# Shaping an antibody against an IS3/IS911 family transposase

A helical tryptophan, with heavy-chain loops gathered around its broad ring, was the landmark of this site on an IS3/IS911 family transposase. The binder was an antibody Fv, made of a heavy chain (HC) and a light chain (LC).

Target sequence: MTSKTTNKFSPEVRARAVRLVLDHEGEHVSRWAAVSSIAAKIGCTAQTLHEWVKKAERDSGVRASVPTDVATKLKALERENRELRQANEILRKASAYFAQAELDRRFKP

Starting antibody: VH: QVQLVQSGAEVKKPGSSVKVSCKASGGSLSGSNISWVRQAPGQGLEYLGEVVMEDLIANYNKKFKGRVTITADKSTSTAYMELSSLRSEDTAVYYCARTLYDDDDDSNMEWYWGQGTMVTVSS VL: DVVMTQSPLSLPVTLGQPASISCRSSQSLDDGGGNTYLNWFQQRPGQSPRRLIYKASNRDSGVPDRFSGSGSGTDFTLKISRVEAEDVGVYYCMQHLMMPYTFGQGTKLEIK

Computed backbone of the complex, before any changes:
Amino acid sequence: MTSKTTNKFSPEVRARAVRLVLDHEGEHVSRWAAVSSIAAKIGCTAQTLHEWVKKAERDSGVRASVPTDVATKLKALERENRELRQANEILRKASAYFAQAELDRRFKP
Amino acid sequence: QVQLVQSGAEVKKPGSSVKVSCKASGGSLSGSNISWVRQAPGQGLEYLGEVVMEDLIANYNKKFKGRVTITADKSTSTAYMELSSLRSEDTAVYYCARTLYDDDDDSNMEWYWGQGTMVTVSS
Amino acid sequence: DVVMTQSPLSLPVTLGQPASISCRSSQSLDDGGGNTYLNWFQQRPGQSPRRLIYKASNRDSGVPDRFSGSGSGTDFTLKISRVEAEDVGVYYCMQHLMMPYTFGQGTKLEIK
Repeated sequence: MTSKTTNKFSPEVRARAVRLVLDHEGEHVSRWAAVSSIAAKIGCTAQTLHEWVKKAERDSGVRASVPTDVATKLKALERENRELRQANEILRKASAYFAQAELDRRFKP
Repeated sequence: QVQLVQSGAEVKKPGSSVKVSCKASGGSLSGSNISWVRQAPGQGLEYLGEVVMEDLIANYNKKFKGRVTITADKSTSTAYMELSSLRSEDTAVYYCARTLYDDDDDSNMEWYWGQGTMVTVSS
Repeated sequence: DVVMTQSPLSLPVTLGQPASISCRSSQSLDDGGGNTYLNWFQQRPGQSPRRLIYKASNRDSGVPDRFSGSGSGTDFTLKISRVEAEDVGVYYCMQHLMMPYTFGQGTKLEIK
């Protein structure tokens, strides 16, 4: 039974879930597949377990090599870059459409 | 960058089944889960389940009592949701949504939604 | 399942005035490590939902800074500092700590 201000994922449950992923990921086609499978068994979302694994790895130093403020700025720039690439693709498709329409005009009787 | 395009509207009779498709355009579904959420007219959002694109294993909201089947085809980057034994209360817009796996983005897995597919169940 | 309760369910607002939407969960959405597993979505009339806020307080890319989220544990708030005509729609909170994902009932924001 959970209290009003807690949930069923105690620190011990979270640590065990992370360990299951790290110990068993080789039994799955990828880390994400392992995370999804184990999260389903634990009752959390794959997104949540993914976060717990990443945090555990950062806290242990396995993946932490960039200061937090730089990492935050990098993530923001990567997101903006993805958005700009998406906008560019829309513009590229629009440009191809106009070029095709101009060719069609020239060939019409 | 990635667009999800769903199949067209359907009108179905009670007791029949419907299968809605959700196709990725402009990118890969690798590293994603495709989730299905529905919205009855004038109502809120309700999660149905998801498929993990990498291993094609589906996970379901148990409220649907085994009526939902979610599948996918990696080669066409298409996910499917089939709802059987349709009832009038299943009338809703059915959305697919892609959640991207992002190693660098803690819990900030992006949700990209398809345009929705209206399914009407009437006698 | 985690129950998400929104208030108000209907929110008429004058253009240019602030708006505030409350969301309460039946269980804590905190993981004890500083993360809170609550998202806010906006659904404009006739459109698909769009995420506005993740981890309770982080604006998604392309979301105007007049939107802000706050809260932790079981109590959360979405604020719009100056409501514009394009903000009309239904706003949903969603928890993603526990399966299944669950949404609030929605708050319909209208210009009065």

All structures were modelled, and effects on binding were judged by a computed score, not measured. Each step was made on the best design so far, called the reference, and compared with it. Numbering is sequential along each chain and follows no antibody scheme.

## CDR-L1 and the target's Lys55

Step 1 put aspartate in place of LC Gly33, a CDR-L1 residue that only grazed target Lys55. Predicted binding was stronger, and the variant became the reference. The aspartate packed against that lysine, while the hydrogen bond from LC Asn35 to target Glu51 disappeared. An acidic side chain probably suited this basic neighbour, although no salt bridge was modelled.

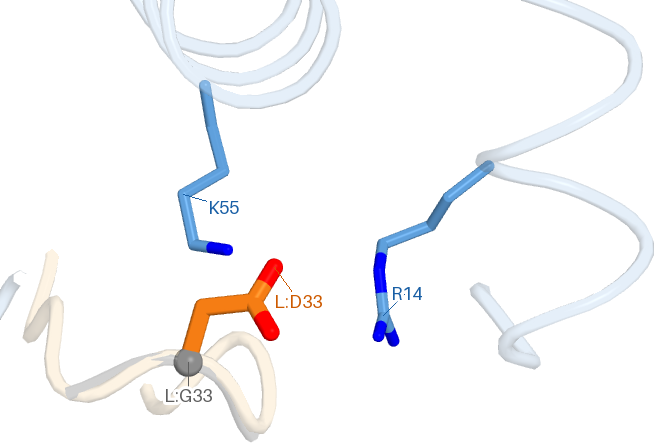
Aspartate in place of LC Gly33 near target Arg14 and Lys55, with the old residue gray, the new one orange and the target's residues blue. Throughout, dashed lines are the polar contacts of just the one model drawn; the description keeps to bonds found in a majority of the models.

## The heavy chain around the target's Trp32

Step 2 combined isoleucine in place of HC Glu54 with glutamine in place of LC Asn58. The CDR-H2 glutamate had hydrogen-bonded to target Ser30 and rested against Trp32, whereas the CDR-L2 asparagine had no lasting contact. Computed binding fell sharply, and the pair was dropped. The variant could not be placed reliably on the target, so its contacts were unknown. Isoleucine's side chain cannot hydrogen-bond to serine, a plausible cause, but neither replacement was tested alone.

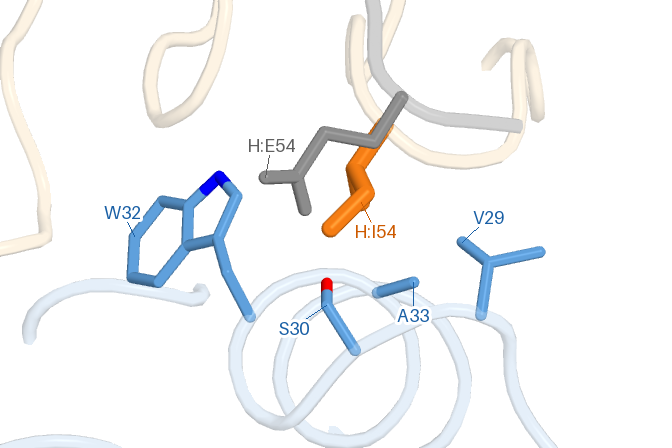
Isoleucine in place of HC Glu54, laid onto the earlier pose beside target Val29, Ser30, Trp32 and Ala33.

In step 3, asparagine stood in place of HC Gly31, which brushed target Trp32 from CDR-H1. Predicted binding was essentially unchanged, and the reference stayed. The asparagine met the ring just as lightly, so the added side chain apparently found little to do.

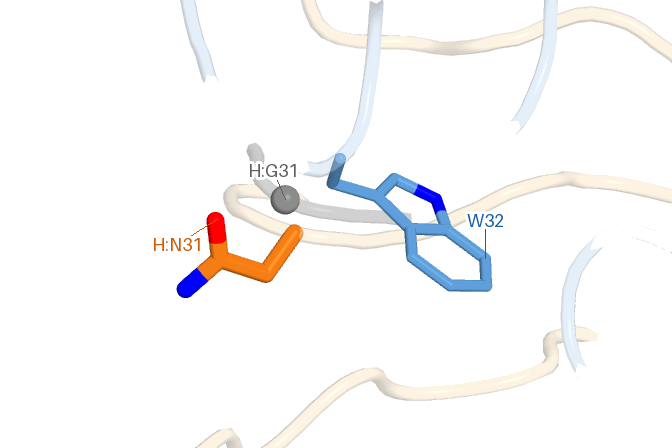
Asparagine in place of HC Gly31 beside target Trp32.

Step 4 brought phenylalanine in place of HC Asp55 and arginine in place of LC Asp60. The former aspartate, in CDR-H2, lightly touched target Val29 and Ala33; the latter, in CDR-L2, had no regular partner. The variant was far inferior by the score and was discarded. The phenylalanine lay against target Val29, Ala33 and Ser37, but the pose shifted, and LC Ser28 lost its backbone hydrogen bond with target Thr6. Making room for the ring may have disturbed the wider fit, though the LC charge reversal could also have contributed.

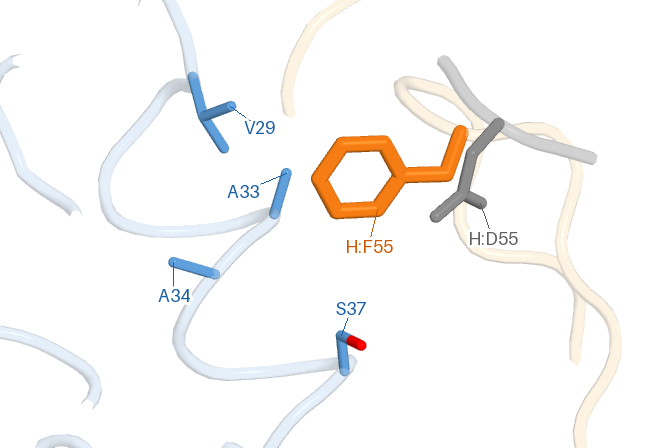
Phenylalanine in place of HC Asp55 with target Val29, Ala33, Ala34 and Ser37.

## CDR-H2, CDR-H3 and CDR-L3 across the site

Step 5 paired aspartate in place of HC Glu54 with leucine in place of LC Met99. The glutamate contacted target Ser30 and Trp32, while the CDR-L3 methionine lay on target Thr45 and shared a backbone hydrogen bond with Gly43. Computed binding went up, and both replacements were carried forward. The shorter acid gave up its packing on the tryptophan but kept the bond to the serine. The leucine preserved the methionine's contacts and added target Cys44. Either may have refined the fit while sparing an existing hydrogen bond.

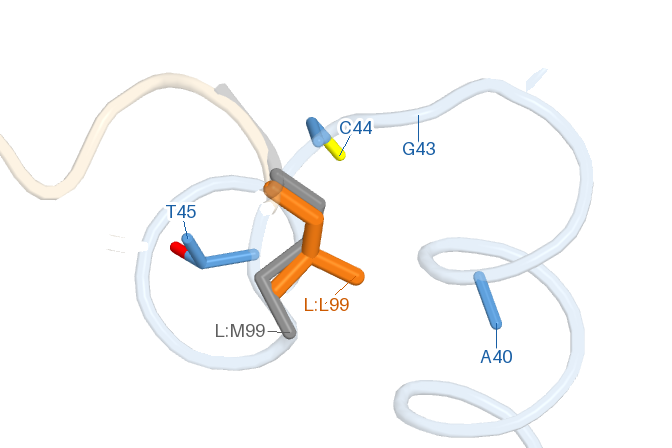
Leucine in place of LC Met99 with target Ala40, Gly43, Cys44 and Thr45.

Step 6 tried tyrosine in place of HC Met109, a CDR-H3 residue nestled against target Trp32, Gln47 and His50. The result was about level by the score, so the reference was retained. The tyrosine packed against target Gln47, His50 and Glu51 and hydrogen-bonded to the histidine. However, it left the tryptophan, and HC Asp103 lost its salt bridge to target Arg63, so gains and losses may have cancelled.

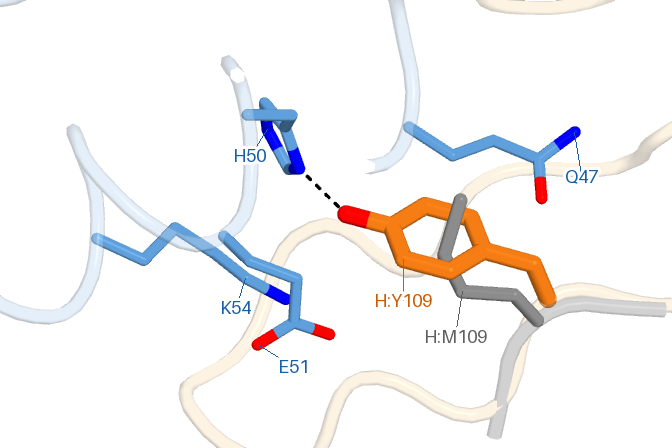
Tyrosine in place of HC Met109 with target Gln47, His50, Glu51 and Lys54.

Step 7 again put tyrosine in place of HC Met109, now with asparagine in place of LC His96. The methionine's contacts were as before, and the CDR-L3 histidine had backbone hydrogen bonds to target Thr45 and Thr48, plus a hydrogen bond to Gln47. This combination was predicted to improve binding and became the reference. The asparagine kept those bonds, and the tyrosine now hydrogen-bonded to target Lys54 as well as His50. Comparison with step 6 showed that the asparagine made the difference when tyrosine was present. Perhaps the smaller residue let the loops settle better, but whether it would have helped alone remained unknown.

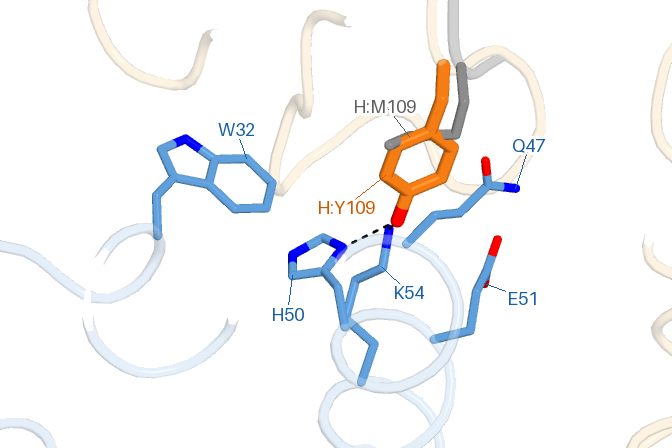
Tyrosine in place of HC Met109 with target Trp32, Gln47, His50, Glu51 and Lys54.

Step 8 used lysine in place of HC Asp54 and glutamate in place of HC Asp103. The first aspartate hydrogen-bonded to target Ser30, and the second, in CDR-H3, skimmed target His50 and Arg63. Predicted binding was weaker, and neither replacement was kept. The lysine lay against target Val29 and Ser30 without the hydrogen bond, and the glutamate found no stable contact. Together with steps 2 and 5, this suggested that HC position 54 preferred an acid able to accept the serine's hydrogen bond, though each test included another replacement.

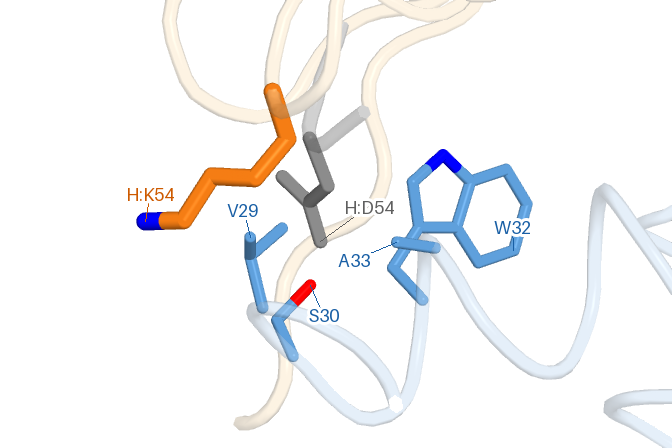
Lysine in place of HC Asp54 with target Val29, Ser30, Trp32 and Ala33.

Step 9 introduced tyrosine in place of the loosely engaged HC Asp103 and aspartate in place of LC Leu97. This CDR-L3 leucine packed against target Asn7, Phe9 and Thr48, with backbone hydrogen bonds to Thr45 and Thr48. The pair was predicted to impair binding and was set aside. The tyrosine reached target Lys75, Glu78, Arg79 and Arg82, and the new aspartate kept the backbone bonds while forming a salt bridge with target Lys8. Yet the leucine's packing vanished, as did the hold of LC Ser28 on target Thr6 and Asn7. The new contacts probably could not repay those losses along the target's N-terminal loop.

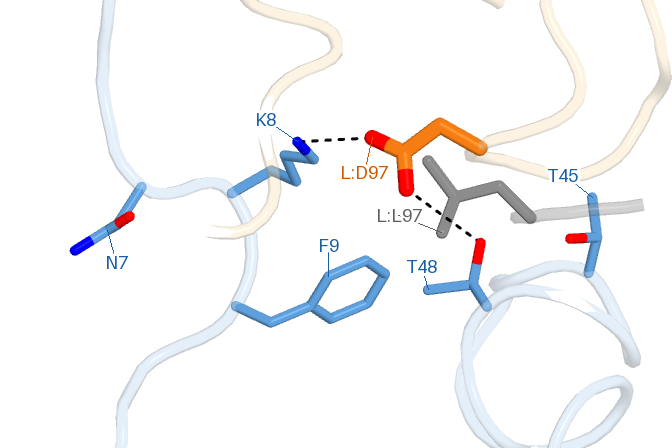
Aspartate in place of LC Leu97 with target Asn7, Lys8, Phe9, Thr45 and Thr48.

In step 10, leucine went in place of LC Tyr101, which leaned on target Thr45 from CDR-L3. Computed binding held about steady, leaving the reference as it was. The leucine scarcely reached the threonine, suggesting that close packing by the ring had contributed little.

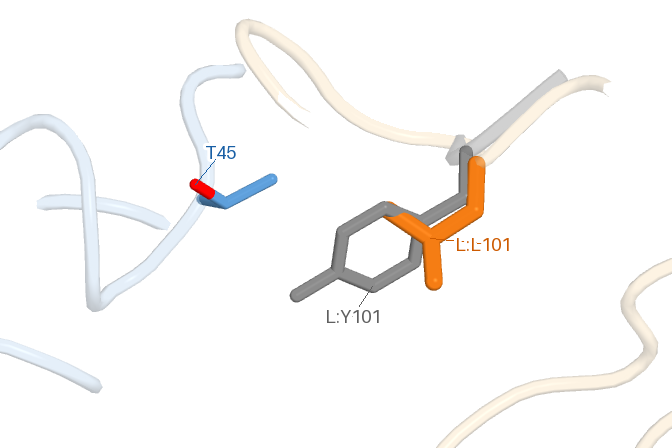
Leucine in place of LC Tyr101 beside target Thr45.

## The rim at CDR-H1 and CDR-H3

Step 11 put arginine in place of HC Ser30, a CDR-H1 residue with no persistent target contact. Predicted binding hardly moved, and the serine stayed. The arginine found no partner either, which likely explained the indifference.

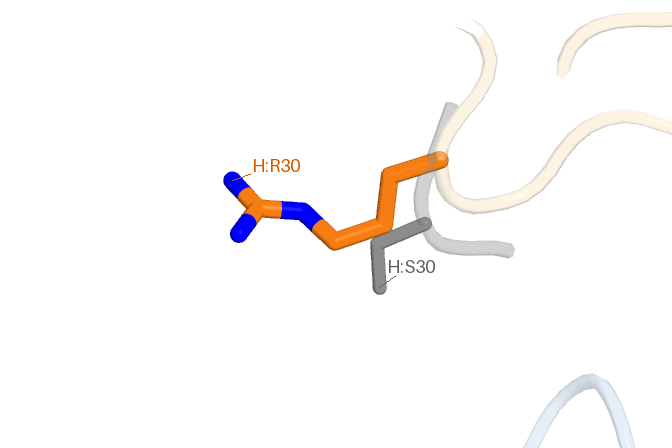
Arginine in place of HC Ser30, with no target residue near enough to draw.

Step 12 combined methionine in place of HC Asp103 with glycine in place of HC Asp104. The first acid grazed target His50 and Arg63, and the second had no consistent contact. The variant was comparable by the score and was not adopted. The methionine packed against target Leu74 and made a backbone hydrogen bond to Arg63, while the glycine made one to target Lys54. Meanwhile, HC Asp106 lost its salt bridges to target Lys54 and Arg58, possibly offsetting the gains.

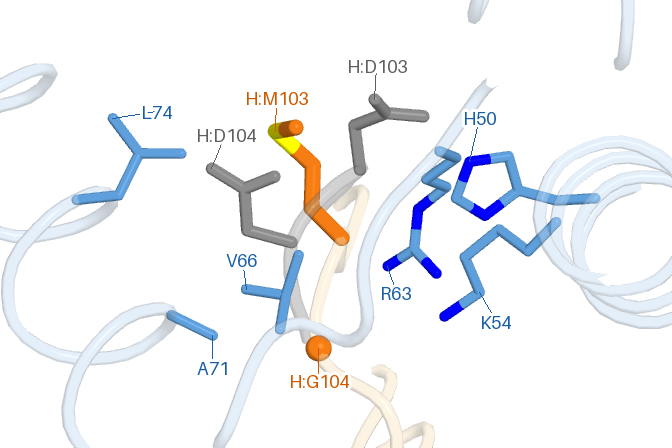
Methionine and glycine in place of HC Asp103 and Asp104, with target residues including His50, Lys54, Arg63 and Leu74.

## CDR-L1 around the target's Trp52

Step 13 joined leucine in place of HC Asp55 with tyrosine in place of LC Asp33. These aspartates packed against target Ala33 and Lys55, respectively. Computed binding went down, so both acids remained. The leucine still touched the alanine, and the tyrosine spread across target Arg14, Trp52 and Lys55, so the contacts did not explain the decline. Losing a negative charge near basic target residues was one possibility, but the HC replacement could equally have been responsible.

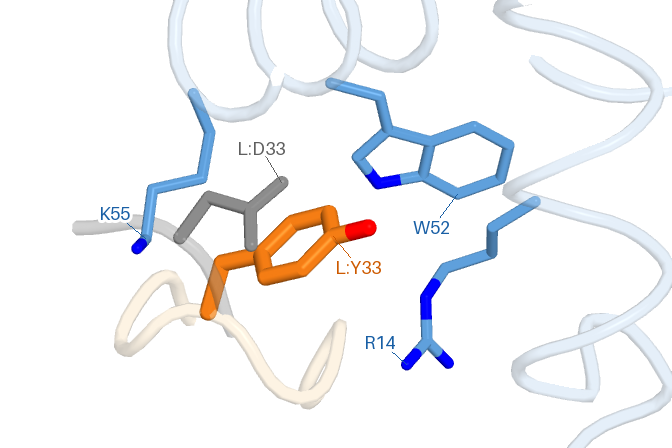
Tyrosine in place of LC Asp33 with target Arg14, Trp52 and Lys55.

Step 14 tested asparagine in place of LC Tyr37, whose ring lay against target Thr48 and Glu51. Predicted binding was much the same, and the reference stood. The asparagine traded that packing for a hydrogen bond to the threonine, apparently a roughly even exchange.

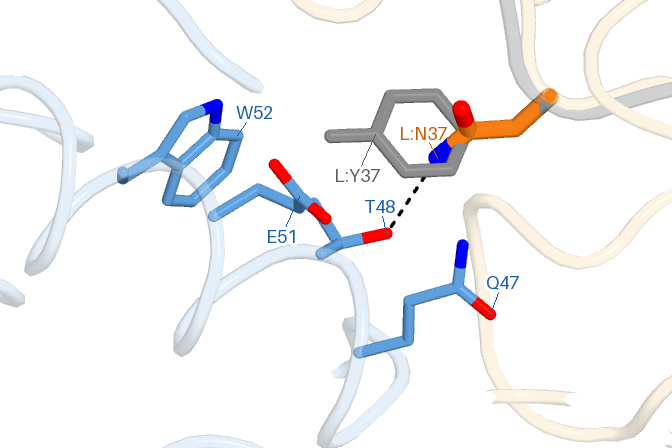
Asparagine in place of LC Tyr37 with target Gln47, Thr48, Glu51 and Trp52.

## The whole interface

The best design came from step 7, with predicted binding far stronger than at the start. Its HC carried aspartate in place of Glu54 and tyrosine in place of Met109. Its LC carried aspartate in place of Gly33, asparagine in place of His96 and leucine in place of Met99.

Final antibody: VH: QVQLVQSGAEVKKPGSSVKVSCKASGGSLSGSNISWVRQAPGQGLEYLGEVVMDDLIANYNKKFKGRVTITADKSTSTAYMELSSLRSEDTAVYYCARTLYDDDDDSNYEWYWGQGTMVTVSS VL: DVVMTQSPLSLPVTLGQPASISCRSSQSLDDGDGNTYLNWFQQRPGQSPRRLIYKASNRDSGVPDRFSGSGSGTDFTLKISRVEAEDVGVYYCMQNLMLPYTFGQGTKLEIK

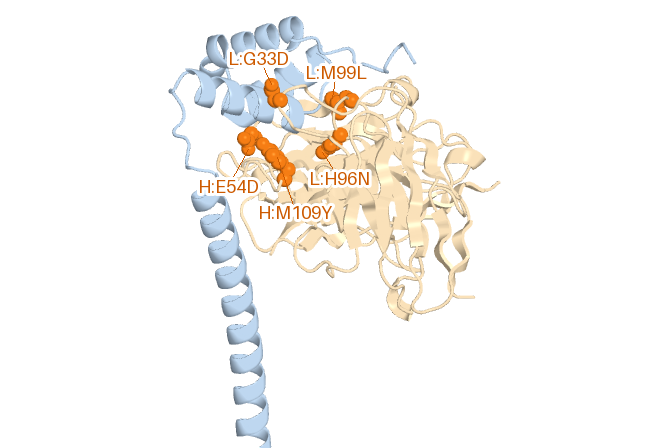
The final complex, with the target pale blue, the antibody pale orange and the side chains that differ from the start as orange spheres.

The predictions favored a CDR-L3 held by backbone hydrogen bonds to target Gly43, Thr45 and Thr48. In that loop, compact, polar LC Asn96 met target Gln47, while hydrophobic LC Leu97 and Leu99 covered target Phe9 and Cys44, respectively. LC Ser28 secured the target's N-terminal loop. HC Tyr109, favored in company with LC Asn96, offered a ring and a hydroxyl to target His50 and Lys54. Small acids completed the modelled interface: HC Asp54 at target Ser30, LC Asp33 at target Lys55, and HC Asp106 at target Lys54 and Arg58.

The predictions disfavored designs with isoleucine or lysine at HC 54, large hydrophobic residues at HC 55, aspartate at LC 97 or tyrosine at LC 33, although each warning came from paired replacements. Larger side chains at HC 30 and 31 gained nothing. Overall, the computed preference was for keeping the central hydrogen bonds and hydrophobic packing while refining the fit around them, since extra contacts alone did not ensure a better design.